Client: What is the target, and where does the antibody sit?

Consultant: It is a Pcc1-like subunit of the KEOPS complex from an unclassified Methanoregula. The site is mostly helical, mixing acidic and hydrophobic side chains. Every structure and outcome here comes from computation, not measurement.

Client: The target sequence is: MQIEGTISTTHERAGCVADALRPDNLSSMETRAEGDRVITTISGRQVRSVIATVDDYLMNLAIAEDACSVSPHTAGAGRTRPAGKQEPR

The starting Fv is: VH: EVKLVESGGGLVQPGGSRKLSCAASGFTFSNEAMAWVRQAPGKGPEWVAFITGRSGKEYYADTVTGRFTISRENAKNTLYLEMSSLRSEDTAMYYCARDTFDRRERIPFDYWGQGTSVTVSS VL: DVVMTQTPLSLPVSLGDQASISCRSSQSLEEGMWSNNLHWYLQKPGQSPKLLIYKVSNRASGVPDRFSGSGSGTDFTLKISRVEAEDLGVYFCSQQFRGRFTFGGGTKLEIK

Predicted complex (target, then binder):
């Protein structure tokens, strides 16, 4: 019996976050970005295993999101502005 | 150049408290996860606590849960470890370490400080 | 907890020898161990640990190509093709699983 769960989260830099997560994903996980969302499917045969994988994923997600943040000192080096950042906000 | 400098160690009686600091420079501190790792004399390292960057999520080893608190002050580029109810088993060199994504690859504990010594003795 | 077991505990060598250090993890059944989350550190006498190899086989910045890592599943190996004096010290492997980090007990590389 296969158990599958989907986690969908919203991120300012969803593409960066998804790319950062994929190299560390187990073979039971698939991660993609759609717009401002990161969508990850996690599968397994045992509820305990799926829960453990979710816990680890959420930690990696937080680390990846923080690493994808733009600091004030990184202007022009891959800095991403929200829509309208070049316009009055 | 990445620099991590720990301070605040010393001799403490059992049951006592101590707060360690780690001053960081040479990188965007608020983006990087940070950890405390300790090493008792003659032993391998033992992870103590971990905190993510801006999101500030905290993780603790079972041996310290409820007694130690990791925190960070991103405006001051400083990581902290508040230790309470200290035991002789907590005697160790305490290191802070960085955990980062570099060019979309996670590099765990890629830099360590020089450490600060905590001795718990009656 | 995932227990990381290193062998040998002490590895005496002559300069120029090849050295091989083993790391084995206890967790492999239901959860499996992520082979790409295994890392190696060197602690030279009087110094803090420094990252040597990350994700099994990737050399950290500034690490000479005489260091190589390999392995999968629960069995991992660090090799030094030609030992130099600066390589002496204690080598530790480490792993992360479910937000917890564990280290091996170390292998001391020393001159015969």
């Amino acid at each position: 019996m296969q158990i599958e769960g989907t986690i969908s989260t919203t991120h300012e830099r969803a593409g960066c976050v998804a790319d950062a997560l994929r190299p560390d994903n187990l073979s039971s996980m698939e991660t993609r970005a759609e717009g401002d969302r990161v969508i990850t499917t996690i599968s397994g045969r045992q509820v305990r295993s799926v829960i453990a994988t979710v816990d680890d994923y959420l930690m990696n997600l937080a680390i990846a999101e923080d690493a994808c943040s733009v600091s004030p000192h990184t202007a022009g080096a891959g800095r991403t502005r929200p829509a309208g950042k070049q316009e009055p906000r | 150049e990445v620099k991590l400098v720990e301070s605040g160690g010393g001799l403490v009686q059992p049951g006592g408290s101590r707060k360690l600091s780690c001053a960081a420079s040479g990188f965007t501190f608020s983006n990087e996860a940070m950890a405390w790792v300790r090493q008792a004399p003659g032993k391998g390292p033992e992870w103590v606590a971990f905190i993510t960057g801006r999101s500030g999520k905290e993780y603790y080893a079972d041996t310290v849960t409820g007694r130690f608190t990791i925190s960070r002050e991103n405006a001051k580029n400083t990581l902290y470890l508040e230790m309470s109810s200290l035991r002789s088993e907590d005697t160790a060199m305490y290191y802070c370490a960085r955990d980062t994504f570099d060019r979309r690859e996670r590099i765990p504990f890629d830099y360590w400080g020089q450490g600060t010594s905590v001795t718990v003795s009656s | 907890d995932v227990v990381m077991t290193q062998t040998p505990l002490s590895l005496p060598v002559s300069l120029g020898d090849q050295a091989s250090i083993s790391c084995r993890s206890s967790q492999s059944l239901e959860e499996g161990m992520w082979s790409n989350n295994l890392h190696w550190y060197l602690q030279k006498p009087g110094q803090s640990p420094k990252l040597l190899i990350y994700k099994v086989s990737n050399r950290a910045s500034g690490v000479p190509d005489r260091f190589s890592g390999s392995g999968s599943g629960t069995d991992f190996t660090l090799k030094i093709s030609r030992v130099e004096a600066e390589d002496l010290g204690v080598y530790f492997c480490s792993q992360q699983f479910r937000g917890r980090f564990t280290f091996g007990g170390g292998t001391k590389l020393e001159i015969k």

Consultant: Numbering runs sequentially along each chain, and residues without VH or VL are the target's. Each step is compared with the parent, the best design so far.

Client: What about leucine in place of VH Tyr59, histidine in place of VL Glu30 and leucine in place of VL Phe101?

Consultant: That ranks far lower, with no reliable pose. Both aromatic rings rest on Met59 in the parent, and leucine may cover it less well.

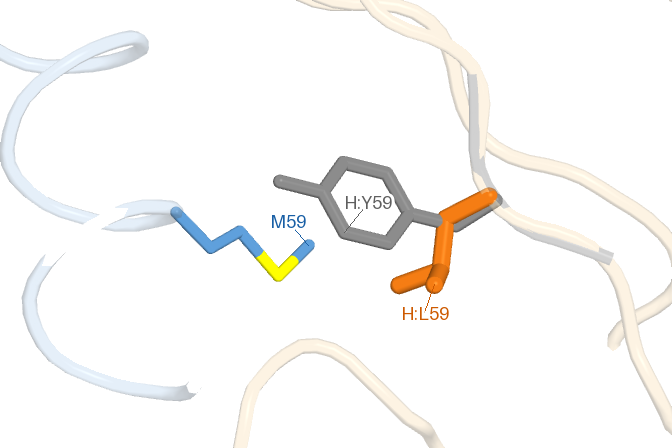
Leucine in place of VH Tyr59 near Met59, overlaid on the parent's pose, with the old side chain gray, the new orange and target residues blue. Only one of the repeated predictions is pictured each time, with dashes for its possible hydrogen bonds; some don't hold up in repeat predictions, and the text doesn't count them.

Client: Serine in place of VL Glu30, threonine in place of VL Asn37 and proline in place of VL Gly99?

Consultant: The combination is predicted to be very harmful, leaving the pose uncertain. None of the original residues makes much contact, though proline could distort the loop beside Asp56 and Met59.

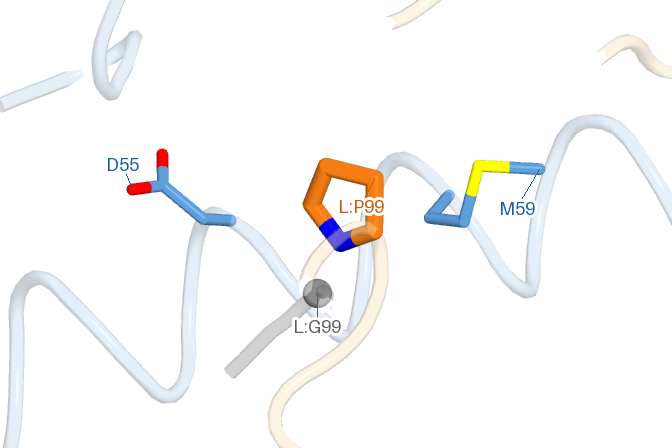
Proline in place of VL Gly99, with Asp55 and Met59.

Client: Glycine in place of VH Asn31 and threonine in place of VH Ser55?

Consultant: The modelled interface improves, making this the parent. Threonine keeps serine's hydrogen bonds to Asp66 and adds packing there, plausibly through its methyl group. Glycine gives up a hydrogen bond to Ser69's backbone, while VH Thr28 gains contact with Val70.

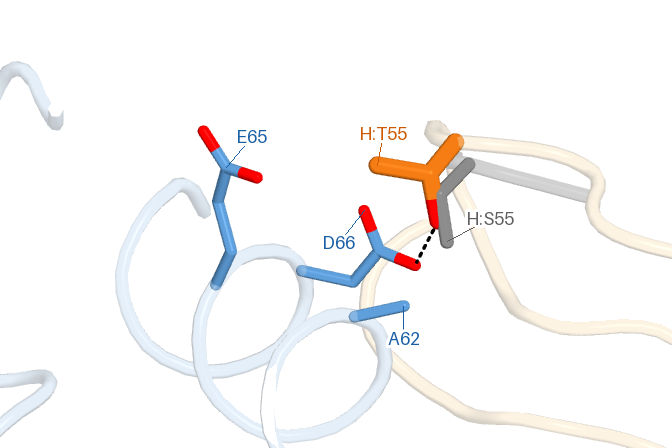
Threonine in place of VH Ser55, with Ala62, Glu65 and Asp66.

Client: Valine in place of VH Phe50 and arginine in place of VH Thr55?

Consultant: This is much less likely to bind, by the model, and no dependable pose emerges. Valine may be too short to span Met59 and Ile63, and arginine lacks the hydroxyl that engages Asp66.

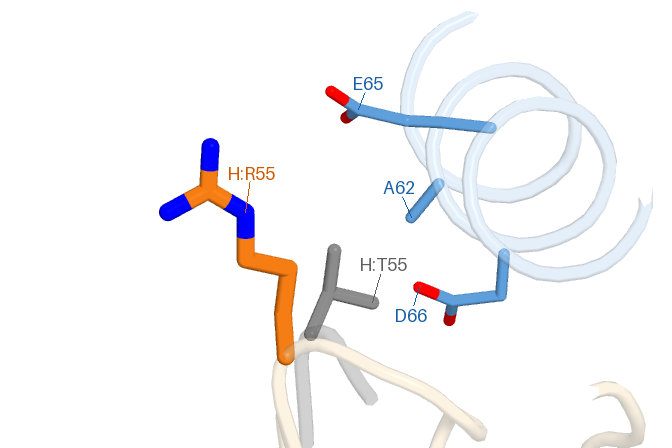
Arginine in place of VH Thr55, overlaid on the parent's pose, with Ala62, Glu65 and Asp66.

Client: Lysine in place of VH Arg104 and tyrosine in place of VL Trp34?

Consultant: The pair is predicted to be harmless, with no gain, so the parent stays. Tyrosine packs against Asp24, Asp56, Tyr57 and Asn60, where tryptophan only grazes Asp56. Perhaps offsetting that, the Asp19 salt bridge disappears and VL Met33 loses packing.

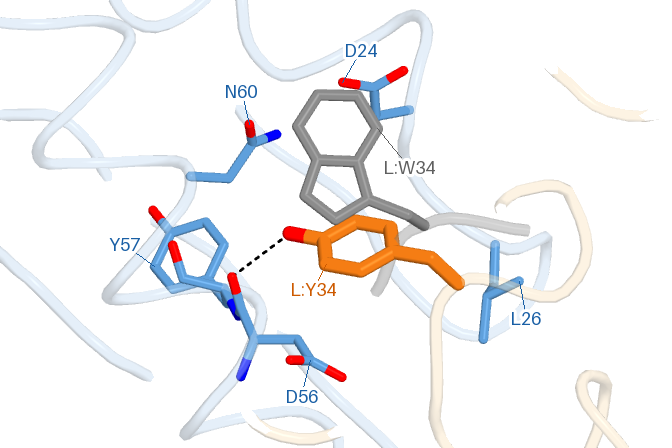
Tyrosine in place of VL Trp34, with Asp24, Asp56, Tyr57 and Asn60.

Client: Asparagine in place of VH Gly31 and arginine in place of VL Met33?

Consultant: The modelled interface deteriorates sharply. Methionine nestles against Met29, Asp56 and Tyr57, whereas arginine merely brushes Arg22 and Asn25 in a shifted pose. Asparagine restores a starting residue, so I suspect the charge at a partly hydrophobic patch.

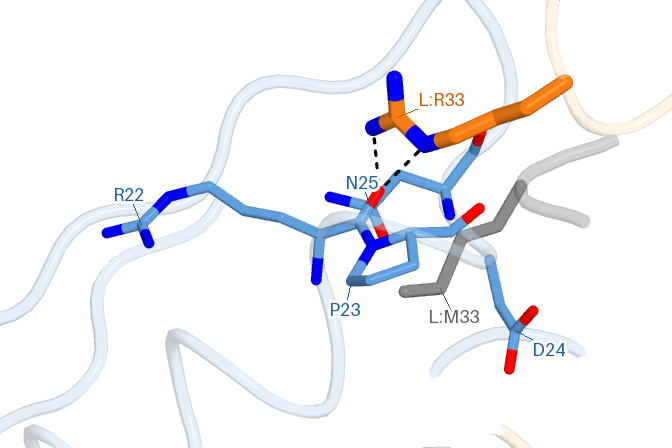
Arginine in place of VL Met33, with Arg22 through Asn25 and the parent overlaid on the new pose.

Client: Tyrosine in place of VL Met33 and threonine in place of VL Gly99?

Consultant: This ranks higher and is carried forward. Tyrosine keeps methionine's contacts, reaches Asp24 and Thr53, and hydrogen-bonds to Asn25 and Asn60, so a ring with a polar tip seems to suit this mixed surface. Threonine retains the backbone bond to Asp56 and adds packing on Asp55 and Met59.

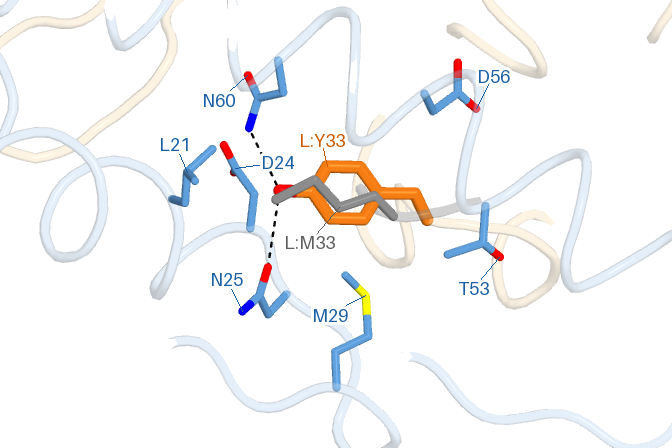
Tyrosine in place of VL Met33, with Asp24, Asn25, Met29, Thr53, Asp56 and Asn60.

Client: Valine in place of VH Ala33 and tryptophan in place of VH Glu105?

Consultant: Together they rank far lower, without a trustworthy pose. Alanine only skims Ile63 and glutamate has no lasting contact, so the cause is unclear, though added bulk might crowd the loops.

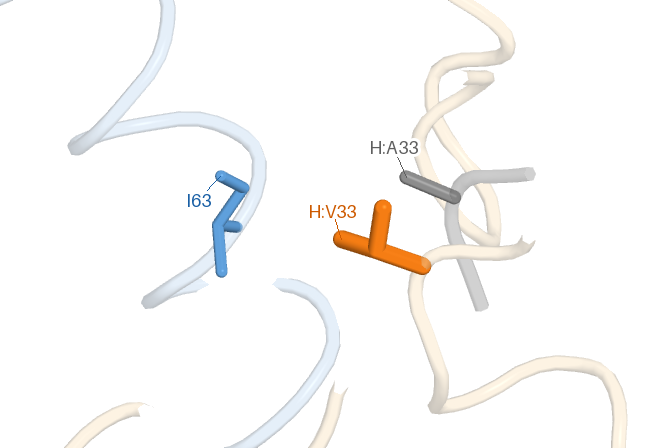
Valine in place of VH Ala33, with Ile63.

Client: Leucine in place of both VL Lys55 and VL Gln96?

Consultant: That is predicted to be strongly harmful. Leucine cannot replace lysine's salt bridge to Asp24, and glutamine's faint contacts with Asp56 and Met59 also go. The pose moves, and VL Trp34 lets go of Asp56.

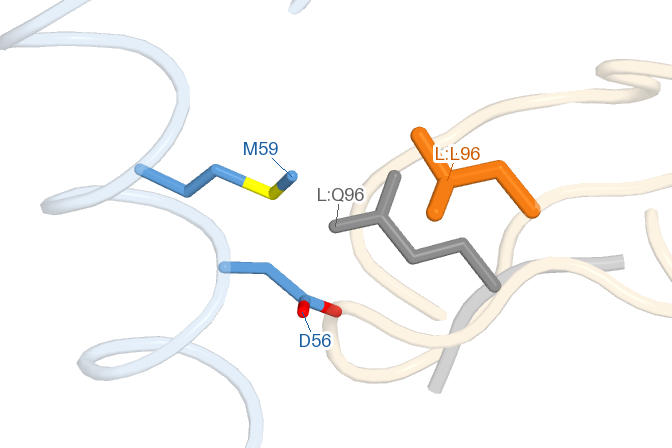
Leucine in place of VL Gln96, with Asp56 and Met59.

Client: Serine in place of VL Gly32 and isoleucine in place of VL Gln96?

Consultant: This is more likely to bind, by the model, and becomes the parent. Neither new residue makes firm contact, so the effect may be indirect. VH Arg106 regains a hydrogen bond to Asn60 and VL Thr99 packs on Asp56, although VL Arg98 loses its Asp55 salt bridge.

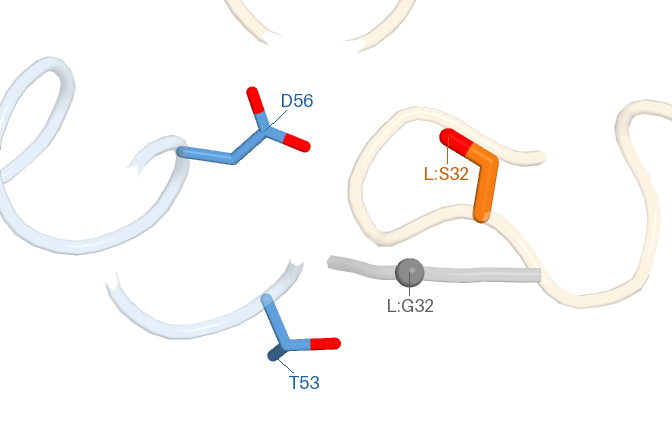
Serine in place of VL Gly32, with Thr53 and Asp56.

Client: Asparagine in place of VH Ser30 and lysine in place of VL Tyr33?

Consultant: The modelled interface deteriorates greatly. VH position 30 stays peripheral, but lysine trades tyrosine's broad packing and Asn60 bond for contact with Leu26 alone. The pose shifts, and VL Trp34 and VL Thr99 lose their hydrogen bonds to Asp56.

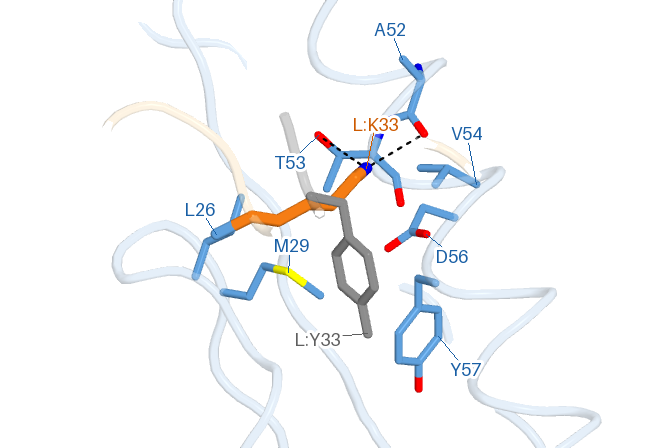
Lysine in place of VL Tyr33, with Leu26, Met29, Thr53, Asp56 and Tyr57.

Client: Asparagine in place of both VH Gly31 and VH Asp102, with arginine in place of VL Tyr33?

Consultant: This ranks far lower. Neither VH position has much contact before or after, while arginine leaves tyrosine's patch for Leu26 as the pose moves. Despite the nearby aspartates, positive charge seems a poor substitute for the ring.

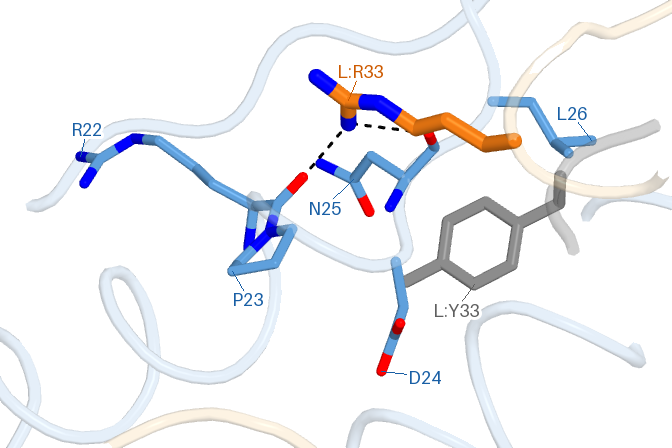
Arginine in place of VL Tyr33, with Arg22 through Leu26 and the parent overlaid on the new pose.

Client: Arginine in place of VH Lys57, serine in place of VH Asp99 and valine in place of VL Leu38?

Consultant: The set is predicted to be helpful and gives a new parent. Arginine packs on Ala62 as lysine does, and the other positions have no persistent target contact. In the adjusted pose, VH Thr55 reaches Ala62 and VH Arg106 takes over the Asp24 salt bridge from VL Lys55. No single change can be credited.

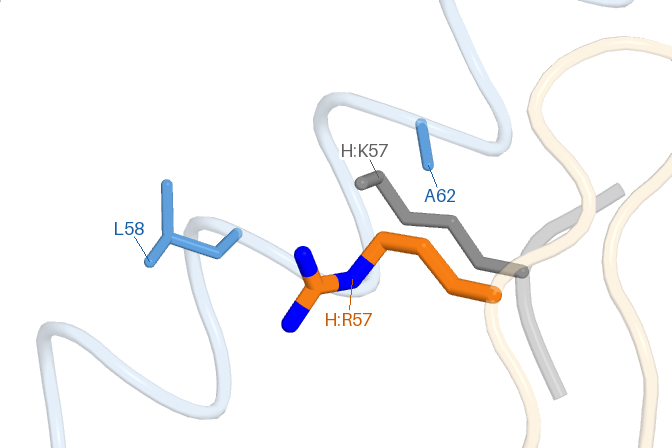
Arginine in place of VH Lys57, with Leu58 and Ala62.

Client: Valine in place of VH Thr52, leucine in place of VH Arg57 and tyrosine in place of VL Phe101?

Consultant: By the model, this is far less likely to bind. Valine keeps Ala62 and adds Ile63, and tyrosine stays on Met59, but leucine scarcely reaches Ala62. The pose shifts, and VH Thr55 loses packing and its backbone bond to Asp66, which may be the main cost.

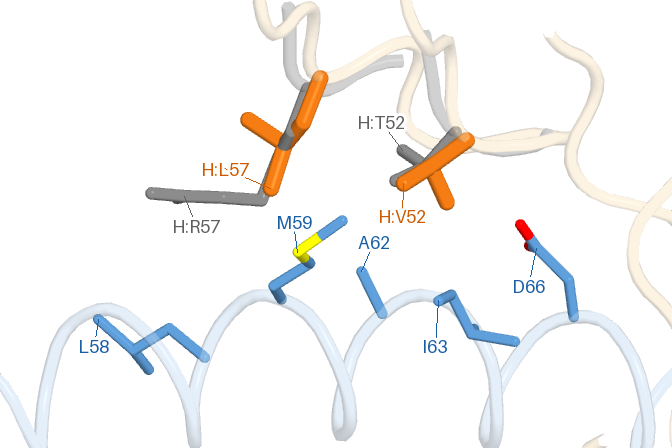
Valine in place of VH Thr52 and leucine in place of VH Arg57, with Met59, Ala62, Ile63 and Asp66.

Client: Lysine in place of VH Arg104 and phenylalanine in place of VL Thr99?

Consultant: The pair ranks much lower. Phenylalanine packs on Met59 and Ile63 but abandons Asp55 and Asp56, and VH Phe50 loses Met59 as the pose changes. The lysine makes no stable contact and appears in an earlier neutral pair, so the bulky ring is the likelier cause.

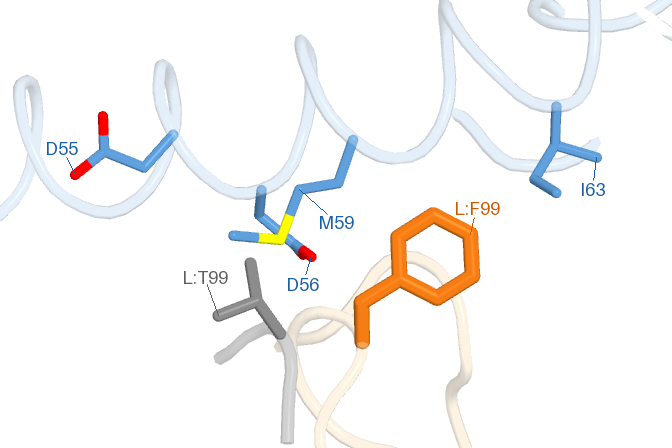
Phenylalanine in place of VL Thr99, with Asp55, Asp56, Met59 and Ile63.

Client: Histidine in place of VH Arg98, glutamine in place of VH Arg106 and isoleucine in place of VL Tyr33?

Consultant: The modelled interface deteriorates, and the pose shifts. Glutamine reduces the Asp24 salt bridge to a hydrogen bond and loses the bonds to Ala20 and Asn60. Isoleucine keeps some packing, including Met29, but loses Asp24, Tyr57 and the Asn60 hydrogen bond. VH position 98 stays off the target.

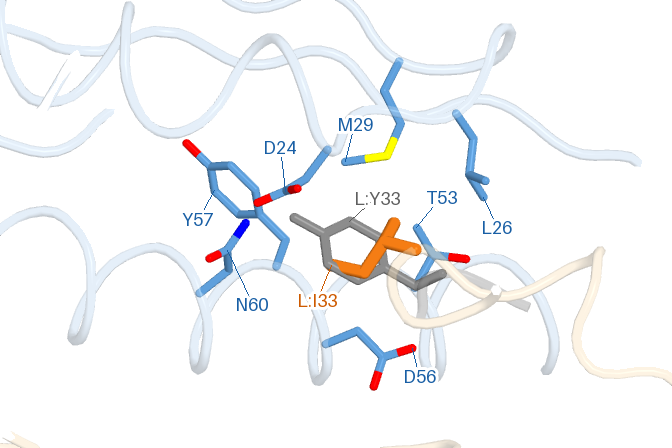
Isoleucine in place of VL Tyr33, with Asp24, Leu26, Met29, Asp56, Tyr57 and Asn60.

Client: Which design comes out best?

Consultant: The current parent, which ranks far above the start and has a confidently predicted interface. It carries VH Gly31, Thr55, Arg57 and Ser99, and VL Ser32, Tyr33, Val38, Ile96 and Thr99.

Its sequence is: VH: EVKLVESGGGLVQPGGSRKLSCAASGFTFSGEAMAWVRQAPGKGPEWVAFITGRTGREYYADTVTGRFTISRENAKNTLYLEMSSLRSEDTAMYYCARSTFDRRERIPFDYWGQGTSVTVSS VL: DVVMTQTPLSLPVSLGDQASISCRSSQSLEESYWSNNVHWYLQKPGQSPKLLIYKVSNRASGVPDRFSGSGSGTDFTLKISRVEAEDLGVYFCSQIFRTRFTFGGGTKLEIK

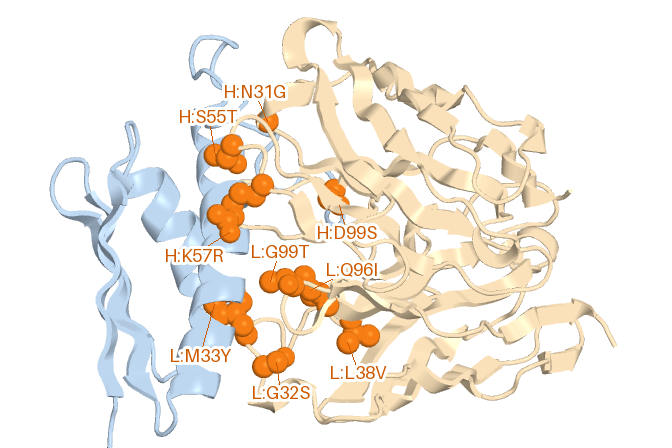
The final complex, with the target pale blue, the binder pale orange and side chains that differ from the start as orange spheres.

Client: So what does this target want from a binder?

Consultant: The predictions favor aromatic cover over Met59 and Ile63, supplied by VH Phe50, VH Tyr59, VH Phe101 and VL Phe101. Asp66 suits hydrogen bonds from the VH 53–55 backbone and a small hydroxyl side chain at VH 55. Tyrosine at VL 33 spans Met29, Tyr57 and Asn60, while VL Trp34 and a compact VL Thr99 hold Asp56. Asp24 suits a positive partner, here VH Arg106.

The predictions disfavor positive charge at VL 33, phenylalanine or proline at VL 99, and shrinking the rings around Met59. Since every step combines changes, each of these preferences remains an inference.